The target was a bacterial carrier domain-containing protein, possibly a single domain of it.

Target sequence: MNVYQATVLFRRVLENPQVTAESDFFHAGGDSLLATRVLSAVAREYGVELTFEDFLLAPTPAALASTVTGGPR

Starting nanobody (VHH), numbered sequentially along the chain: EVQLVESGGGLVQPGRSLTLSCAASGFTVSETGNGWYRQAPGKQRELVAAILNGSTYYADSVKGRFTISRDNAKNSIYLQMNSLRPEDTALYYCAADVRSGGRDVMYWGQGTQVTVSS

Backbone model:
Amino acid sequence: MNVYQATVLFRRVLENPQVTAESDFFHAGGDSLLATRVLSAVAREYGVELTFEDFLLAPTPAALASTVTGGPR
Amino acid sequence: EVQLVESGGGLVQPGRSLTLSCAASGFTVSETGNGWYRQAPGKQRELVAAILNGSTYYADSVKGRFTISRDNAKNSIYLQMNSLRPEDTALYYCAADVRSGGRDVMYWGQGTQVTVSS
Repeated sequence: MNVYQATVLFRRVLENPQVTAESDFFHAGGDSLLATRVLSAVAREYGVELTFEDFLLAPTPAALASTVTGGPR
Repeated sequence: EVQLVESGGGLVQPGRSLTLSCAASGFTVSETGNGWYRQAPGKQRELVAAILNGSTYYADSVKGRFTISRDNAKNSIYLQMNSLRPEDTALYYCAADVRSGGRDVMYWGQGTQVTVSS
């Protein structure tokens, strides 16, 4: 997952085309149940099972992309 | 047909406990993100707790008092509410984010009333 793919995912889940790579998911209209859509999509499409805590530490598209790309080595 | 049916609400005294249940049909709860929302009169609906793949989330106002869980054999979602306060008074909704036909659809129950009062 790259930053563009993560940004598109946030825009789709939040229905907010203003989301950028550094937008905070919760400031951009998200809540934790909407976050489950993000985590489910990541697990389904990239095979990475994130926790709520993994996501909540840095809930931006850039951070999500870094976490998914930097997965198990 | 997807249905969510909440039960277990009622009138309780402050400091008491209550367990809400949500019976699901038409989908498998372990395959979805699930949550409990609540709405008090004159307030916006707020997310209370969520669960996905064993990971849980709680609103700050309920952390340490409420526990969300699932019973996959009964296809049910629960909210254990301990140390209840008058501020917890609300209509509580079960919600599930169900993937159908390649789309995610949020389903809601009708709600169960919880009233915490002396």

All structures and binding outcomes here were predicted by computer, not measured.

The first candidate carried A50L in the binder's CDR2. The starting design, which served as the baseline, had no reliable pose, so the alanine's contacts were unknown. The predicted binding outlook for A50L was negative. The variant could not be placed reliably either, which left the decline unexplained.

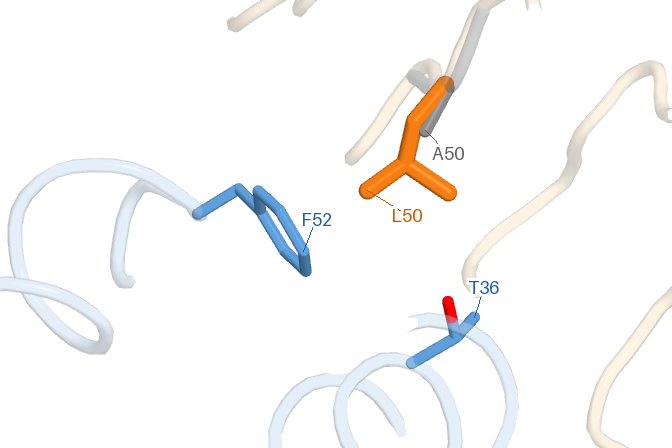
A50L near target T36 and F52, with the old binder laid onto the new pose; the old side chain is gray, the new one orange and the target residues blue. Only one of the repeated predictions is pictured each time, with dashes for its possible hydrogen bonds; the discussion ignores those that don't recur across predictions.

G35N added a polar side chain at a CDR1 glycine whose contacts were likewise unknown. With G35N, the binder was predicted to grip the target worse than the baseline did. Its position on the target remained uncertain, so no contact could be blamed.

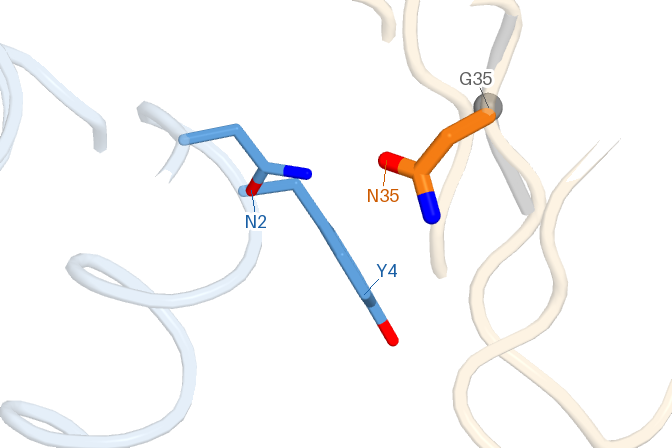
G35N with target N2 and Y4, the old binder laid onto the new pose.

R99W exchanged a CDR3 arginine, also without an assignable partner, for tryptophan. It left the modelled hold on the target tighter, and this candidate became the baseline. A well-defined pose emerged, with W99 against target R44. An indole ring can lie along an arginine side chain, and removing a positive charge probably also eased repulsion there.

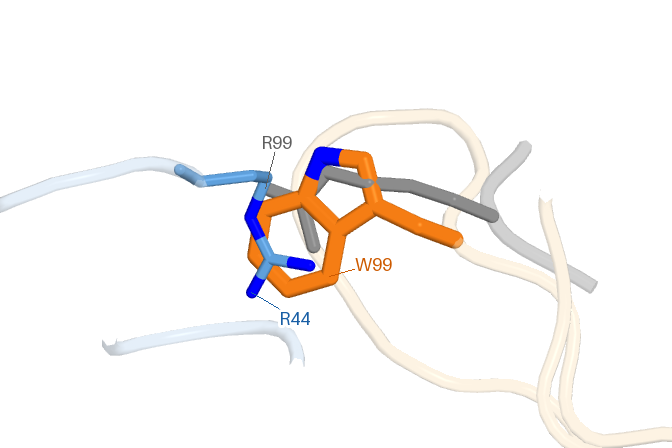
R99W with target R44.

D104Y replaced a CDR3 aspartate that rested against target R37. Its computed binding outlook was negative, and the aspartate stayed. The binder no longer settled into a dependable pose. A small acidic side chain may have suited the positively charged R37 better than a bulky, neutral ring.

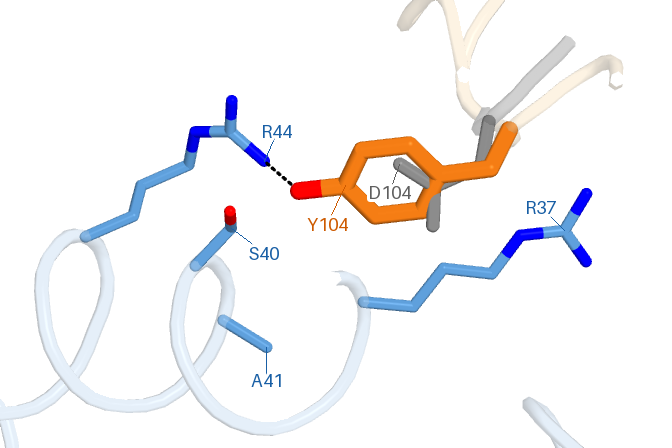
D104Y with target R37, S40, A41 and R44.

T56I altered a CDR2 threonine that only grazed target F52. With isoleucine there, the binder was expected to grip worse than the baseline. Its placement became uncertain, so the contacts offered no explanation, but a nearby phenylalanine was evidently not enough to favor this more hydrophobic residue.

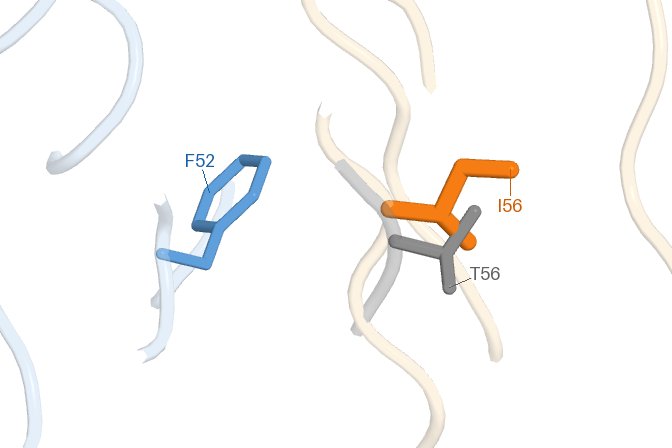
T56I with target F52.

D97N neutralized a CDR3 aspartate that lay against target R37 and formed a salt bridge with it. The replacement tightened the predicted hold and joined R99W in the baseline. N97 still packed against R37 and now hydrogen-bonded to target T36, R37 and the backbone of L33, while binder A50 gained contact with L33. An amide can both donate and accept hydrogen bonds, and this wider network apparently outweighed the salt bridge.

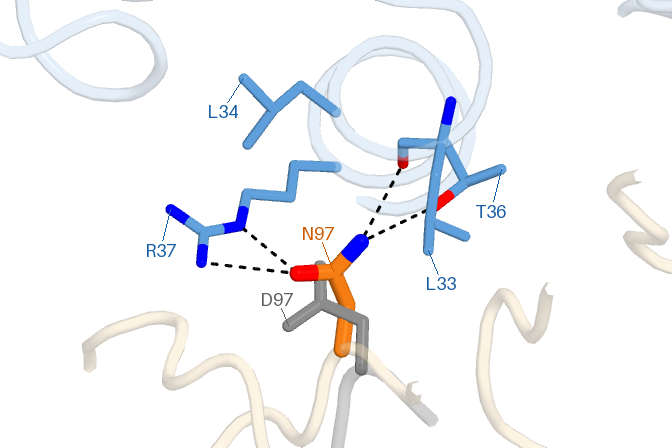
D97N with target L33, L34, T36 and R37.

Y57W enlarged a CDR2 aromatic residue that contacted target S32, F52 and L56. The predicted outlook was positive, and the replacement was carried forward. W57 kept the packing against S32 and F52 and added a hydrogen bond to S32. That bond, with the broader ring, probably more than repaid the loss of its L56 contact and of the one between binder A50 and target L33.

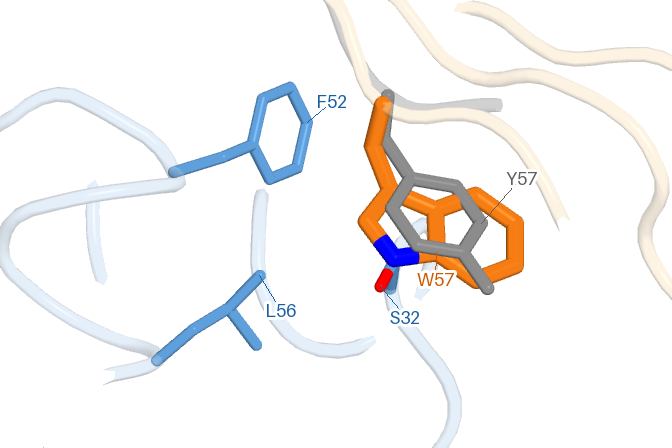
Y57W with target S32, F52 and L56.

N97D restored the original aspartate in CDR3, where the asparagine had been hydrogen-bonding to target T36, R37 and the L33 backbone. With N97D, the modelled binder gripped worse than the baseline, so N97 stayed. The salt bridge to R37 returned, but those hydrogen bonds vanished, and binder M106 lost its packing against target L34. This again suggested that the site favored an amide over a complementary charge.

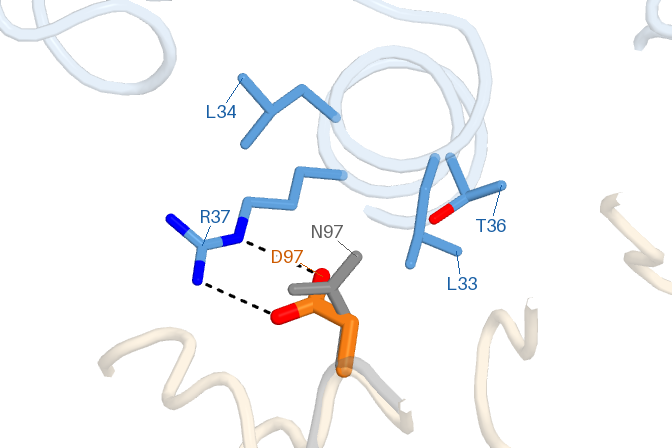
N97D with target L33, L34, T36 and R37.

G33I introduced a branched side chain at a CDR1 glycine in faint contact with target L33 and T36. It left the predicted hold far looser than the baseline's, and no trustworthy pose remained. The glycine may have allowed a close approach to the target helix that isoleucine obstructed.

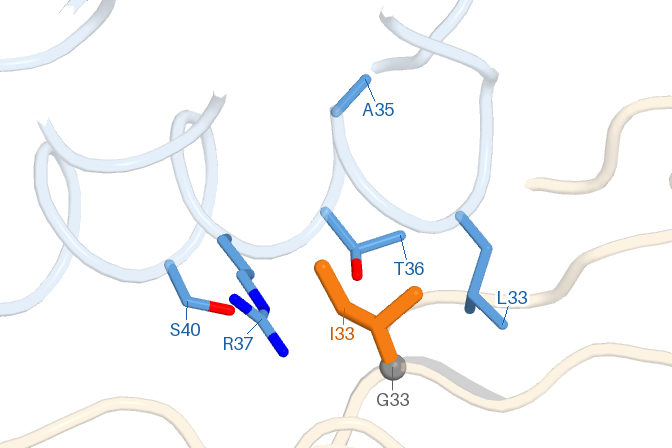
G33I with target L33, A35, T36, R37 and S40, the variant laid onto the earlier design's pose.

V105A trimmed a CDR3 valine that just brushed target R37. The computed binding outlook was about neutral, and the baseline kept its valine. Alanine made the same marginal contact, suggesting that the valine's extra bulk contributed little to the interface.

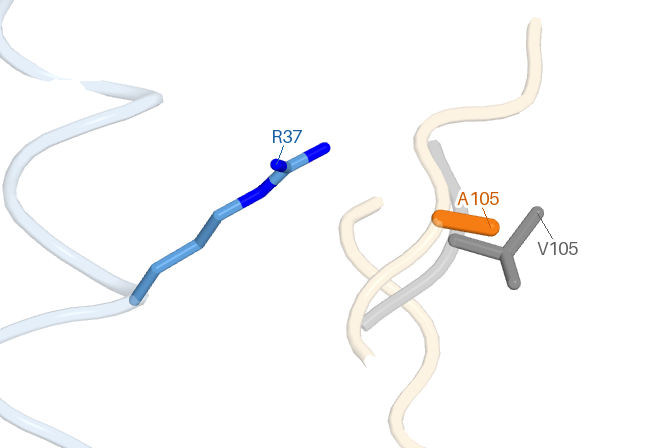
V105A with target R37.

S55G removed a CDR2 side chain from a serine that sat against target T51 and F52 and hydrogen-bonded to the F52 backbone. With S55G, the binder was predicted to grip worse than the baseline. Glycine retained only a glancing contact with F52, and binder M106 no longer packed against target L34. Loss of the serine's hydrogen bond and close fit was the likely cause.

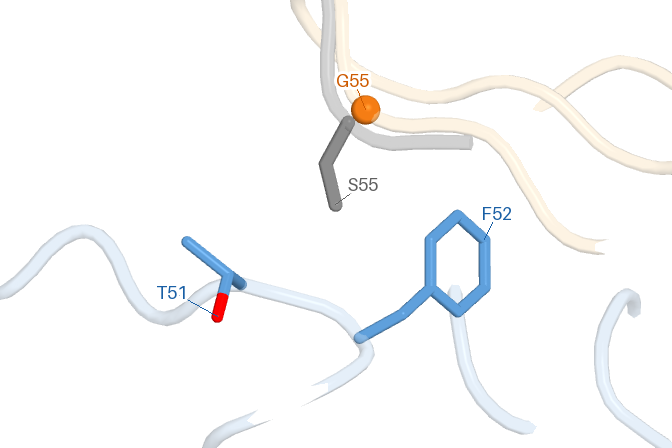
S55G with target T51 and F52.

S55V put valine in place of the same serine, the partner of target T51 and F52. It left the expected hold far looser than the baseline's. Valine packed against F52 but lacked the hydrogen bond and the T51 contact, and binder A50 lost its own packing against F52. Like glycine, valine had no hydroxyl, and its branching may additionally have disturbed the surrounding fit.

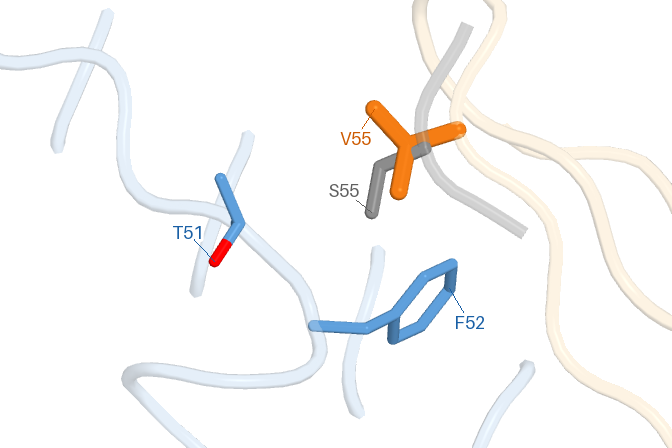
S55V with target T51 and F52.

D104L exchanged the CDR3 aspartate beside target R37 for a nonpolar residue of similar shape. Against the baseline, the predicted outlook was strongly negative. Leucine still lay against R37, so the contacts alone did not explain the drop. As with tyrosine, the missing negative charge near the target's arginine was a plausible cause.

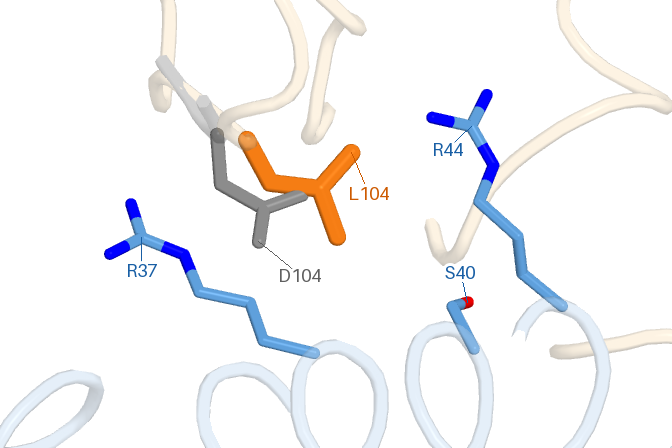
D104L with target R37, S40 and R44.

W57V shrank the CDR2 tryptophan that covered target S32 and F52 and hydrogen-bonded to S32. With W57V, the binder's computed grip was worse, and tryptophan was retained. Valine reached only F52. Binder A50 gained contacts with target S32 and L33, but binder S55 and M106 lost their packing against target F52 and L34, respectively. A small aliphatic group seemed unable to supply the indole's reach or hydrogen bonding.

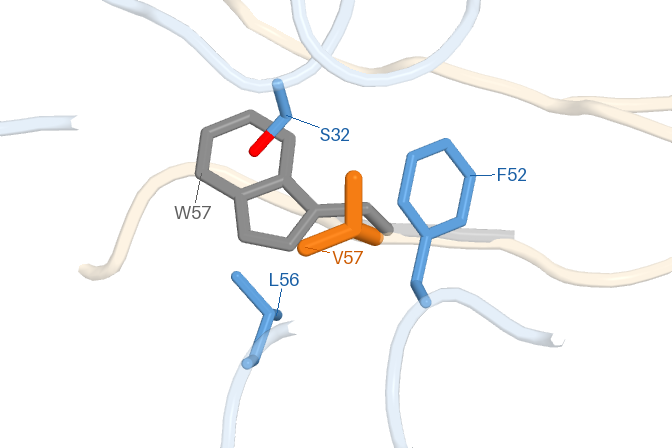
W57V with target S32, F52 and L56.

N53R placed a long, positively charged side chain in CDR2, where the asparagine had scarcely reached target E49. It left the predicted hold tighter and entered the baseline. R53 packed against E49 and hydrogen-bonded to the backbone of target L50. Its length probably enabled both contacts, and the acidic E49 may have favored its charge, although no salt bridge appeared.

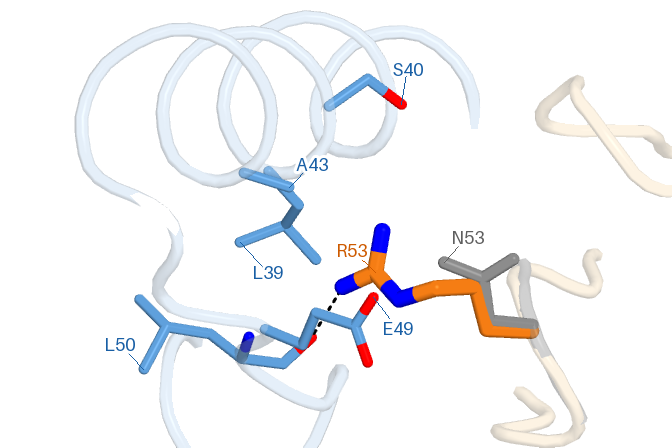
N53R with target L39, S40, A43, E49 and L50.

A50G removed the methyl group of a CDR2 alanine that, in this baseline, rested on target F52. The modelled binding outlook was strongly negative. Glycine hardly met F52, and binder framework residue L47 lost its contact with target D31. The methyl probably filled a small space at the interface, and glycine may also have made the backbone more flexible.

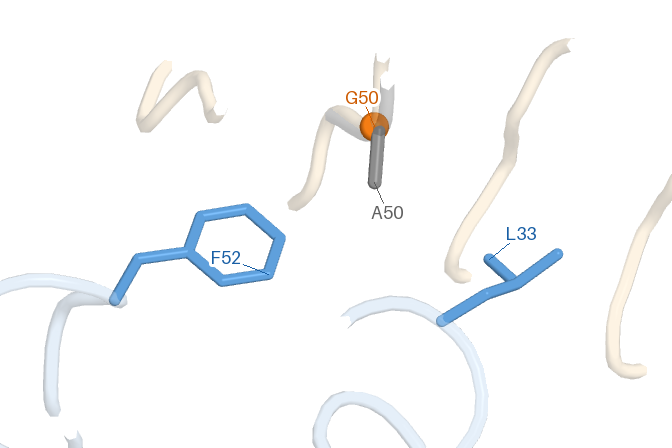
A50G with target L33 and F52.

D104I substituted isoleucine for the CDR3 aspartate lying against target R37. With D104I, the binder was predicted to grip far worse than the baseline, and it could not be positioned with confidence. Tyrosine, leucine and isoleucine differed in shape yet all fared poorly here, which pointed to a need for the aspartate's charge or polarity.

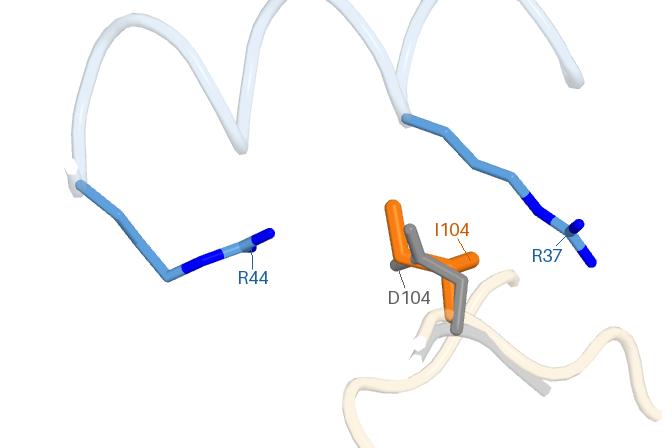
D104I with target R37 and R44, the variant laid onto the earlier design's pose.

The best design overall carried N53R+Y57W+D97N+R99W. It had a confidently modelled interface and was predicted to bind far better than the starting nanobody.

Final sequence: EVQLVESGGGLVQPGRSLTLSCAASGFTVSETGNGWYRQAPGKQRELVAAILRGSTWYADSVKGRFTISRDNAKNSIYLQMNSLRPEDTALYYCAANVWSGGRDVMYWGQGTQVTVSS

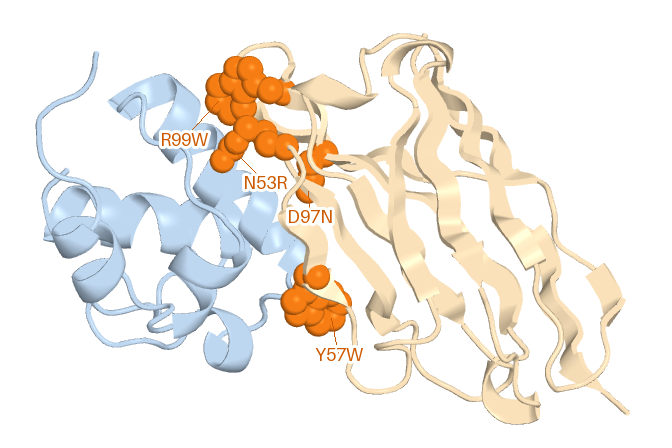
The whole final complex, with the target pale blue, the binder pale orange and the side chains that differ from the start as orange spheres.

Taken together, the predictions favored a CDR2 fitted closely around target F52. This meant alanine at binder position 50, leucine at 52 against target T36, L39 and F52, serine at 55 bonding to the F52 backbone, and tryptophan at 57 spanning target S32 and F52. Arginine at 53 extended the interface to target E49 and the L50 backbone. From the framework, binder Y37 and L47 together covered target D31 to L33, with Y37 hydrogen-bonding to D31.

Along the target helix running through L33 to R44, the predictions favored a different chemistry at each CDR3 contact: a neutral amide at binder position 97 for hydrogen bonds, tryptophan at 99 against target R44, aspartate at 104 beside target R37, and the nonpolar M106 on target L33 and L34. The same target arginine, R37, was thus best served by an acid at one position and an amide at another. The choices they disfavored were hydrophobic or aromatic residues at binder position 104, aspartate at 97, isoleucine at 33 or 56, loss of the hydroxyl at 55, valine at 57, and either removing the methyl at 50 or, in the starting design, enlarging it to leucine.